# Editing an antibody Fv against a cupin barrel protein

The target was the Cupin 2 conserved barrel domain protein.

Target sequence: MEIPVGNLLRIASDTTDREHIHSLLVNDALRIEQIVSYGHPSPAGFWYDQPDPEWVMLVQGSATLAFDGEGAVNLKAGDYLLIPAHRRHRVESVSADALWLAVHFRQPKVTF

Starting Fv, numbered sequentially along each chain: VH: EVQLVQSGAEVKKPGESLKISCKGSGYIYPRSRNHWVRQAPGQRLEWMGSINLYYGNTAYNQKFKDRFVFSLDTSVSTAYLQISSLKAEDTAVYYCARDHDRYFPYWGQGTTVTVSS VL: DIQMTQSPSSVSASVGDRVTITCSASQGFYGLFNWYQQKPGKAPKLLIYHASRLHSGVPSRFSGSGSGTDFTLTISSLQPEDFATYYCQYVIDETATFGGGTKLEIK

The two are predicted to dock like this:
Amino acid sequence: MEIPVGNLLRIASDTTDREHIHSLLVNDALRIEQIVSYGHPSPAGFWYDQPDPEWVMLVQGSATLAFDGEGAVNLKAGDYLLIPAHRRHRVESVSADALWLAVHFRQPKVTF
Amino acid sequence: EVQLVQSGAEVKKPGESLKISCKGSGYIYPRSRNHWVRQAPGQRLEWMGSINLYYGNTAYNQKFKDRFVFSLDTSVSTAYLQISSLKAEDTAVYYCARDHDRYFPYWGQGTTVTVSS
Amino acid sequence: DIQMTQSPSSVSASVGDRVTITCSASQGFYGLFNWYQQKPGKAPKLLIYHASRLHSGVPSRFSGSGSGTDFTLTISSLQPEDFATYYCQYVIDETATFGGGTKLEIK
């Protein structure tokens, strides 16, 4: 059985009227996604509030992430950050060519 | 809590059309979709397809591409399933569901459709 | 094109029993796995999402496990209200697939 090889820079969809999110890997511990923005920021007034932490890298393009109750972070290609669980955030602006790699991961339960 | 309310039961003849509504609260999560799920009498759940609640793009199970149309009216927070050229095998309960990050915590009560001569 | 194999198709059990229901997907590592309970005449109700997370309000006797292509729902001590049909579901990107269902009946 051949090991399948993907390419994060390969964009399968040419529909530019929406963002596209494609699963690259999912298991019990994590999920890895390609996000193709096509310039679409978060809807007005919308904030993400996620149960799992998200390590995210802007692979291509530029973007601004806003964090509720804090300032904004400007991102250029190659920048990455960890968004903690339940840290409210939104994409305030994003370039038409923006491409992201996102990793959502579950933290192990600690029982004493 | 999101509550989905579907339109009432339908009795139709073969060849007719119908449109089922699914009204919910106006929560906007750009990755949430409204899903349609069919269950014929005594049968399993069958995913028909979905429509994104913000972008309006659709995804159809191949089986349901031809006579089934999903649409959305955001001004009244309502998703629609239109079925044309009804057949006896379309007799089923049709559920709407709304996902949150690819699981379905919210379901409508179901709309019973009976297609008979 | 995802195929789901859910087994068993039915199971008879007594109150207090431990019951295990399994699902296998024809492809893995690209989608998320969920479990639902359905009672006659009612809409399905979410039990477990993303393989192992318990939905709010669901009793702790329900648990989910698995990875890749093979997933399990376990009821550790069956209660009278648990007699129902159970469905697994695999969701990848914008599409979903339900398993064939498992009817859990009182012995």
């Amino acid at each position: 059985m051949e090991i399948p090889v993907g390419n994060l820079l390969r964009i399968a969809s040419d529909t530019t009227d929406r963002e596209h999110i494609h699963s690259l890997l999912v298991n019990d511990a994590l999920r890895i996604e390609q996000i193709v923005s096509y310039g679409h920021p978060s809807p007005a007034g919308f904030w993400y509030d996620q149960p799992d932490p998200e390590w995210v890298m802007l692979v291509q393009g530029s973007a601004t992430l806003a964090f509720d109750g804090e300032g904004a972070v400007n991102l250029k290609a190659g920048d990455y950050l960890l968004i903690p669980a339940h840290r409210r955030h939104r994409v305030e602006s994003v370039s038409a060519d923006a491409l992201w790699l996102a990793v959502h991961f579950r933290q192990p339960k600690v029982t004493f | 809590e999101v509550q989905l309310v579907q339109s009432g039961a339908e009795v139709k003849k073969p060849g007719e059309s119908l449109k089922i509504s699914c009204k919910g609260s106006g929560y906007i999560y750009p990755r949430s979709r409204n899903h349609w799920v069919r269950q014929a009498p005594g049968q399993r759940l069958e995913w028909m397809g979905s429509i994104n609640l913000y972008y309006g793009n659709t995804a159809y199970n191949q089986k349901f591409k031809d006579r089934f149309v999903f649409s959305l009216d955001t001004s009244v927070s309502t998703a629609y399933l239109q079925i044309s050229s009804l057949k006896a095998e379309d007799t089923a309960v049709y559920y709407c569901a709304r996902d949150h990050d690819r699981y379905f915590p919210y379901w409508g009560q179901g709309t019973t459709v009976t297609v008979s001569s | 094109d995802i195929q789901m194999t859910q087994s068993p198709s039915s199971v008879s059990a007594s109150v207090g029993d431990r019951v295990t229901i399994t699902c296998s997907a024809s492809q893995g590592f690209y989608g998320l796995f969920n479990w639902y309970q359905q009672k006659p005449g009612k809409a399905p109700k979410l039990l477990i999402y993303h393989a192992s997370r318990l939905h709010s309000g669901v009793p702790s006797r329900f648990s989910g496990s698995g990875s890749g292509t093979d997933f399990t729902l376990t009821i550790s001590s069956l209660q009278p209200e648990d007699f129902a049909t159970y469905y697994c579901q695999y969701v990848i990107d914008e599409t979903a697939t339900f398993g064939g269902g498992t009817k859990l009946e009182i012995k």

All structures and effects on binding described here are computed predictions, and none has been tested by experiment.

1. Heavy Pro30His, in CDR-H1, was computed to be about neutral against the starting design. The proline had rested against target Pro43 and Phe46. Histidine kept both contacts, added one with target Tyr48, and formed hydrogen bonds to target Glu19 and Tyr48. Those bonds may only have repaid the cost of desolvating a polar ring and giving up proline's rigidity. The edit was not kept.

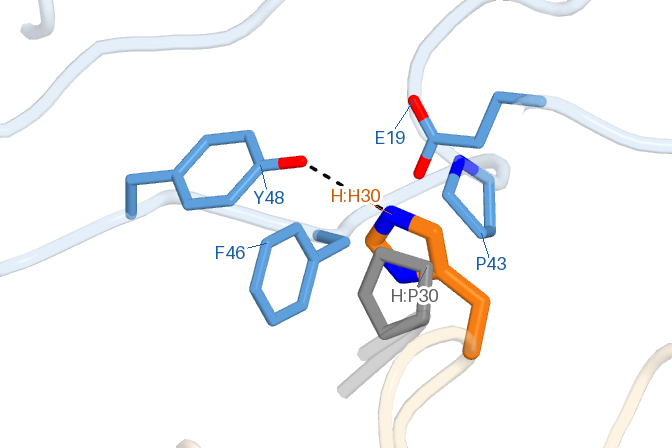
Heavy Pro30His is shown with the old side chain gray, the new one orange, and target Glu19, Pro43, Phe46 and Tyr48 blue. Throughout, dashed lines are the polar contacts of just the one model drawn; the discussion ignores those that don't recur across predictions.

2. Heavy Arg31Lys with light Glu94Arg was computed to be strongly unfavorable. In CDR-H1, heavy Arg31 had formed a salt bridge with target Glu19 and lain against target Ile21 and Tyr48. In CDR-L3, light Glu94 had paired with target Arg18. The edited Fv could not be placed reliably. Lysine lacks arginine's broad, flat guanidinium group, and the light edit would set one arginine opposite another, so either could have been responsible.

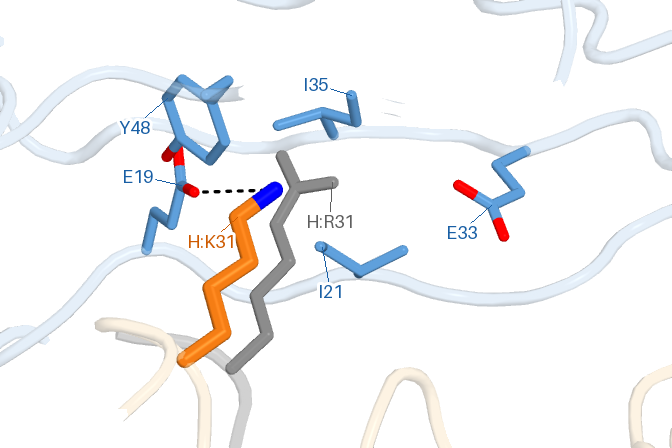
Heavy Arg31Lys is shown with target Glu19, Ile21, Glu33, Ile35 and Tyr48.

3. Heavy Asp101Asn with light Gly31Phe made little computed difference. The CDR-H3 aspartate's salt bridge to target Arg31 dwindled to a glancing contact, and the new CDR-L1 phenylalanine found no consistent partner. Meanwhile, light Tyr30 gained a contact with target Leu25, and heavy Arg102 no longer sat near the like charge of target Arg31. Gains and losses may have cancelled, and neither edit was retained.

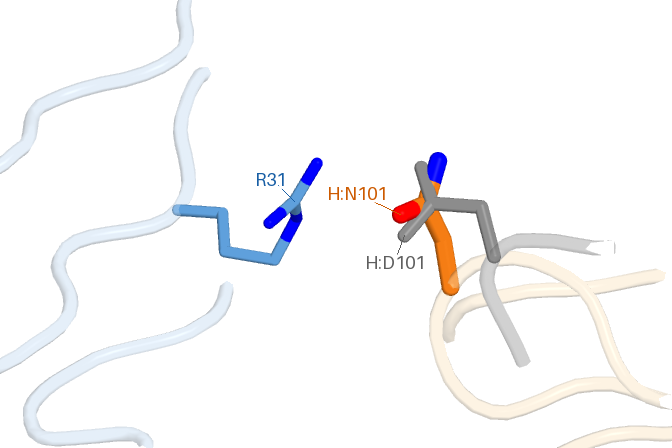
Heavy Asp101Asn is shown beside target Arg31.

4. The design combining heavy Tyr55Arg and light Phe29Ile was computed to be highly unfavorable. The CDR-H2 tyrosine had lain against target Arg18 and Glu19. The CDR-L1 phenylalanine had contacted target Leu25 while its backbone hydrogen-bonded to that of target Val26. No dependable arrangement emerged afterward. Repulsion from target Arg18 and a branched isoleucine disturbing the backbone pairing were both plausible, but could not be separated.

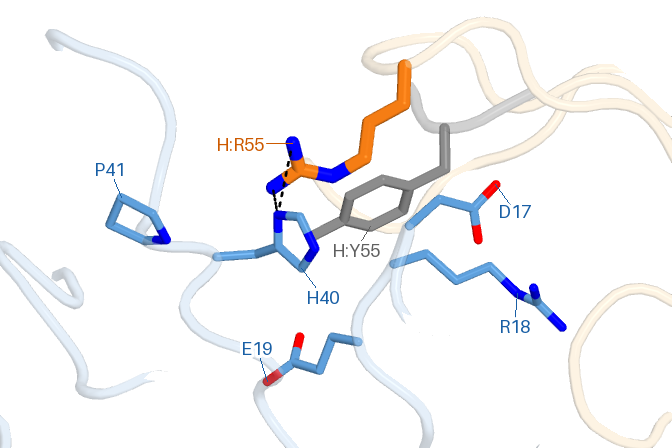
Heavy Tyr55Arg appears with target Asp17, Arg18, Glu19, His40 and Pro41.

5. On its own, heavy Pro30Leu was computed to be strongly unfavorable. Proline had fitted against target Pro43 and Phe46, whereas the leucine complex was too uncertain to read. Since histidine had been tolerated, neither extra size nor the loss of proline seemed a sufficient explanation. Perhaps a larger side chain here needed to satisfy the polar groups of target Glu19 and Tyr48, which leucine cannot do.

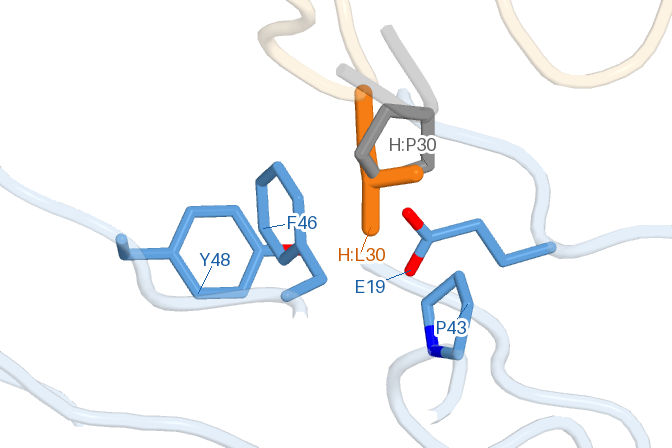
Heavy Pro30Leu is shown among target Glu19, Pro43, Phe46 and Tyr48.

6. Heavy Tyr55Met was computed to be unfavorable, leaving the starting Fv as the best design so far. Where tyrosine had covered target Arg18 and Glu19, methionine only grazed target Asp17, and nearby heavy Asn57 lost its contact with target Arg18. A flexible chain apparently supported this part of CDR-H2 less well than tyrosine did.

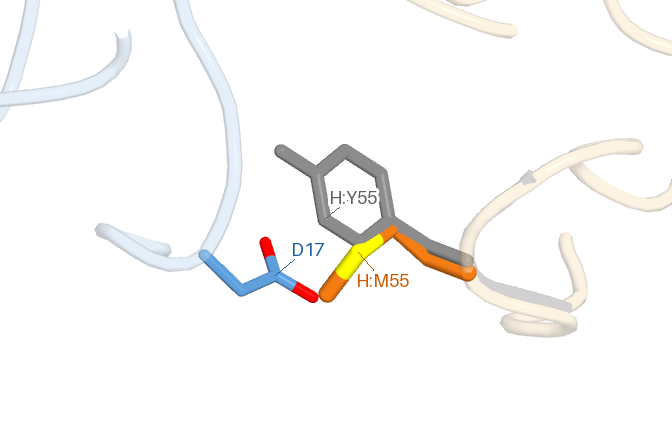
Heavy Tyr55Met is shown near target Asp17, with the old binder superimposed on the new pose.

7. Together, light Phe29Trp and light Glu94Arg were computed to be very unfavorable, and both were dropped. The original residues had engaged target Leu25, Val26 and Arg18, but their replacements could not be positioned with confidence. Both designs carrying light Glu94Arg had now fared badly, which cast suspicion on the charge reversal, although tryptophan's bulk could also have contributed.

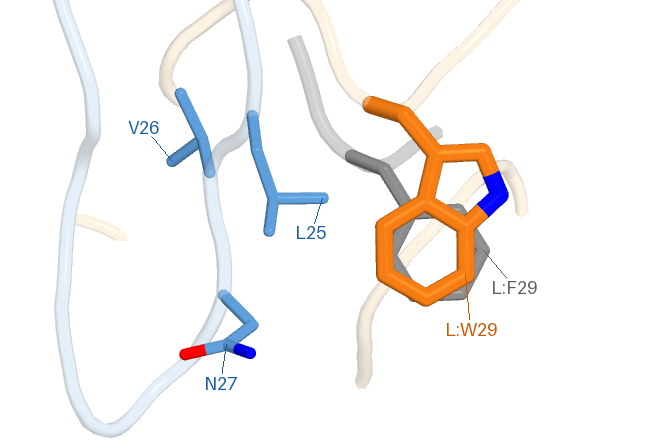
Light Phe29Trp appears beside target Leu25, Val26 and Asn27.

8. Light Ile92Lys, in CDR-L3, was computed to be favorable and gave the best design so far. Neither isoleucine nor lysine made a persistent contact with the target, so the contacts did not explain the gain. The lysine was carried forward.

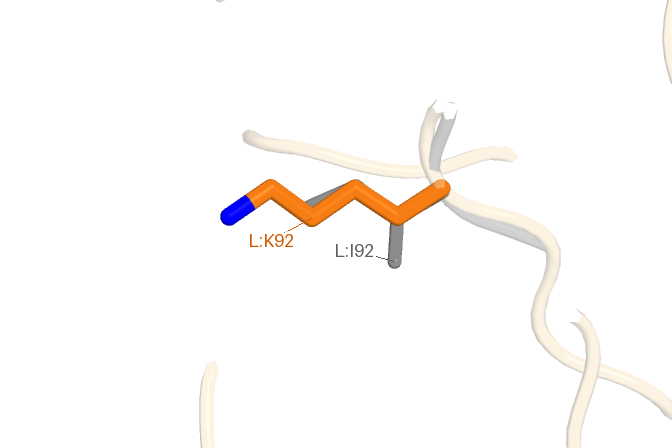
Light Ile92Lys is shown with no target residue close enough to draw.

9. Heavy Tyr55Phe was computed to be unfavorable and was not kept. In the best design so far, the tyrosine touched target Arg18, Glu19 and His40, and phenylalanine preserved those contacts. Elsewhere, heavy Tyr27 lost contact with target Phe46. The local contacts offered no clear cause, but alongside the methionine result, this suggested that tyrosine's hydroxyl mattered at this polar patch.

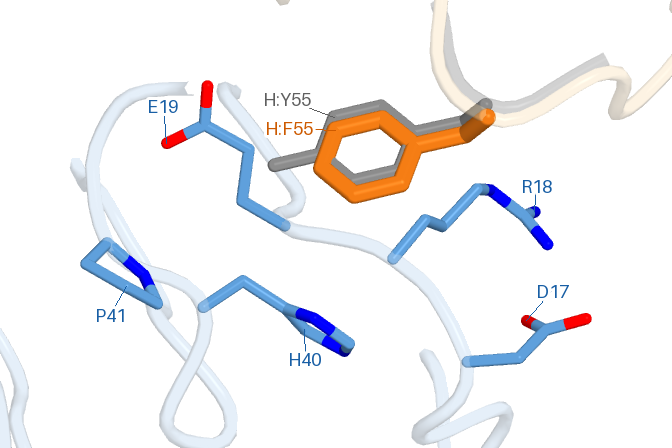
Heavy Tyr55Phe is shown with target Asp17, Arg18, Glu19, His40 and Pro41.

10. The adjacent CDR-H1 edits heavy Ile28Leu and heavy Tyr29Asp were computed to be favorable, and both joined the best design so far. Leucine, like isoleucine, only brushed target Phe46. Aspartate kept the tyrosine's contact with target Phe46 but gave up target Tyr48, and heavy Tyr27 again came away from target Phe46. The design thus improved while shedding contacts, which left the gain unexplained and attributable only to the pair.

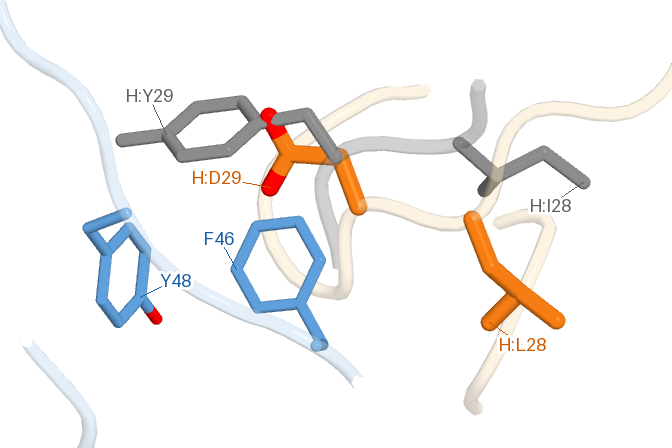
Heavy Ile28Leu and Tyr29Asp appear with target Phe46 and Tyr48.

11. Pairing heavy Tyr54Ser with light Tyr30Phe was computed to be strongly unfavorable. The CDR-H2 tyrosine had leaned on target Pro43, and the CDR-L1 tyrosine on target Leu24. The new complex had no trustworthy geometry. Aromatic rings sit well against proline, so shrinking one to serine was a plausible cause, but loss of the light-chain hydroxyl could not be excluded.

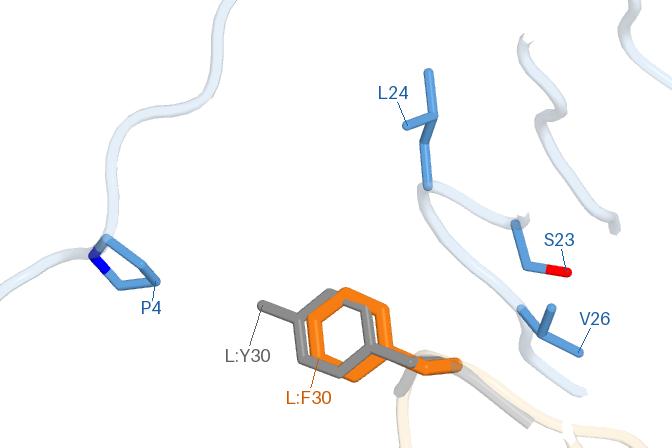
Light Tyr30Phe is shown with target Pro4, Ser23, Leu24 and Val26.

12. Light Ser52Thr with light Asp93Leu was computed to be highly unfavorable. The CDR-L2 serine had hydrogen-bonded to target Arg106, whereas threonine merely skimmed it and target Asp28. The CDR-L3 aspartate had hydrogen-bonded to target His22 and the backbone of target Ser23, whereas leucine lay against target Ile21. Backbone hydrogen bonds from light Phe29 to target Val26 and from light His50 to target Arg106 also disappeared. The new hydrophobic contact apparently could not replace this polar network.

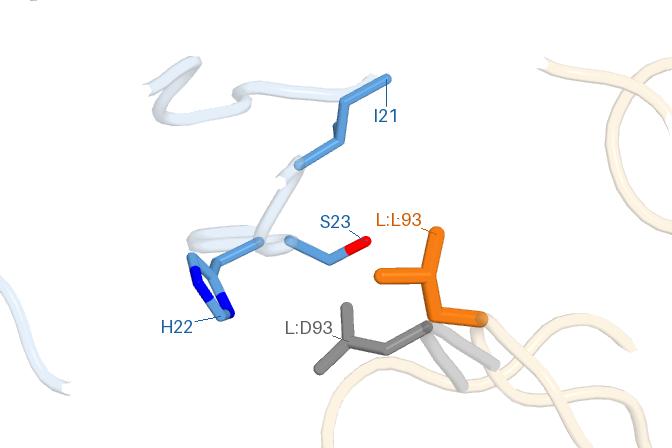
Light Asp93Leu appears beside target Ile21, His22 and Ser23.

13. For heavy Tyr54Asn with heavy Asp101Asn, the computed effect was very unfavorable, and the best design so far again stood. The tyrosine had contacted target Pro43 and the aspartate had paired with target Arg31, but the edited Fv's placement was uncertain. Heavy Asp101Asn had been tolerated in another combination, while both designs lacking heavy Tyr54 had fared badly. That pointed toward the lost ring without isolating it.

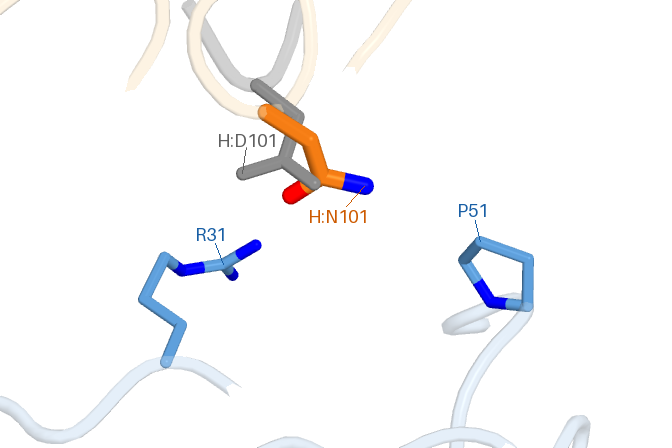
Heavy Asp101Asn is shown with target Arg31 and Pro51.

14. Light Leu32Phe and light His55Gln were together computed to be favorable, and both were carried forward. In CDR-L1, phenylalanine met target Val26 and Arg31, just as leucine had. In CDR-L2, neither histidine nor glutamine consistently reached the target. A ring may have filled the space better and offered its face to the arginine's positive charge, though a contribution from the glutamine remained possible.

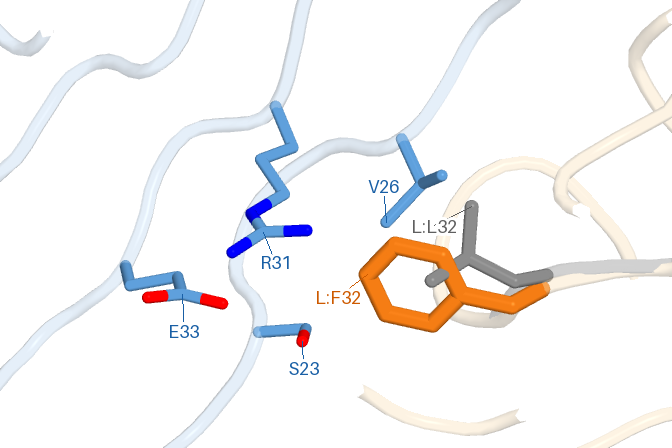
Light Leu32Phe appears among target Ser23, Val26, Arg31 and Glu33.

15. Heavy Leu28Ile with heavy Asp29Ser was computed to be roughly neutral and was not adopted. Leucine by now rested against target Phe46, which isoleucine only grazed, while serine kept the aspartate's contact with the same ring. This suggested that neither the leucine nor a negative charge at heavy position 29 was essential.

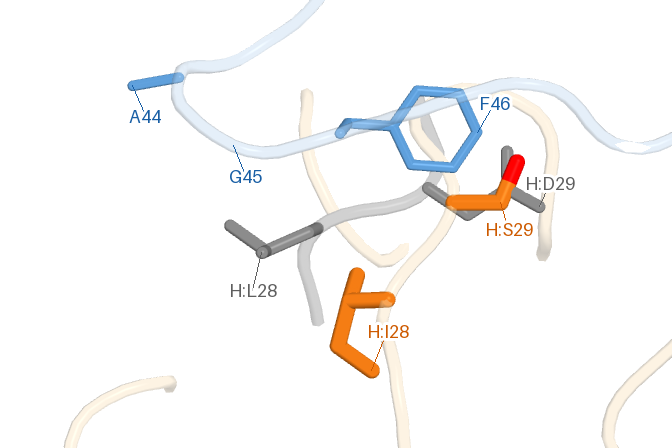
Heavy Leu28Ile and Asp29Ser are shown with target Ala44, Gly45 and Phe46.

The best design overall was design 14, carrying heavy Ile28Leu and Tyr29Asp with light Leu32Phe, His55Gln and Ile92Lys. It was computed to be far more favorable than the starting Fv, and its interface was modeled with confidence.

Final sequence: VH: EVQLVQSGAEVKKPGESLKISCKGSGYLDPRSRNHWVRQAPGQRLEWMGSINLYYGNTAYNQKFKDRFVFSLDTSVSTAYLQISSLKAEDTAVYYCARDHDRYFPYWGQGTTVTVSS VL: DIQMTQSPSSVSASVGDRVTITCSASQGFYGFFNWYQQKPGKAPKLLIYHASRLQSGVPSRFSGSGSGTDFTLTISSLQPEDFATYYCQYVKDETATFGGGTKLEIK

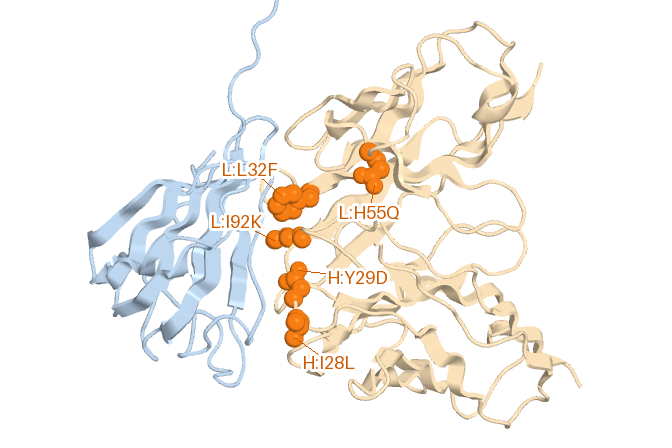
The whole final complex is shown with the target pale blue, the binder pale orange, and side chains that differ from the start as orange spheres.

On the heavy chain, the predictions favored Tyr55 against target Arg18, Glu19 and His40, and Pro30 against target Pro43 and Phe46, with histidine tolerated in place of the proline. Single edits supported those preferences. Paired edits more tentatively supported heavy Tyr54 on target Pro43, heavy Arg31 opposite target Glu19, and a small polar residue at heavy position 29. Heavy Asp101 and Arg102 formed salt bridges with target Arg31 and Glu33, respectively, though the first was dispensable in one design and the second was never edited.

On the light chain, the predictions favored aromatic residues at positions 29, 30 and 32 along target Leu24 to Val26, flanked by hydrogen bonding from light Ser52 and Asp93, all on the evidence of paired edits. Light Lys92 was favored for no visible structural reason. The modeled results argued against leucine at heavy position 30 and against replacing heavy Tyr55, even with phenylalanine. Less directly, they argued against shrinking heavy Tyr54, making light Asp93 hydrophobic, or placing a positive charge at light position 94, opposite target Arg18.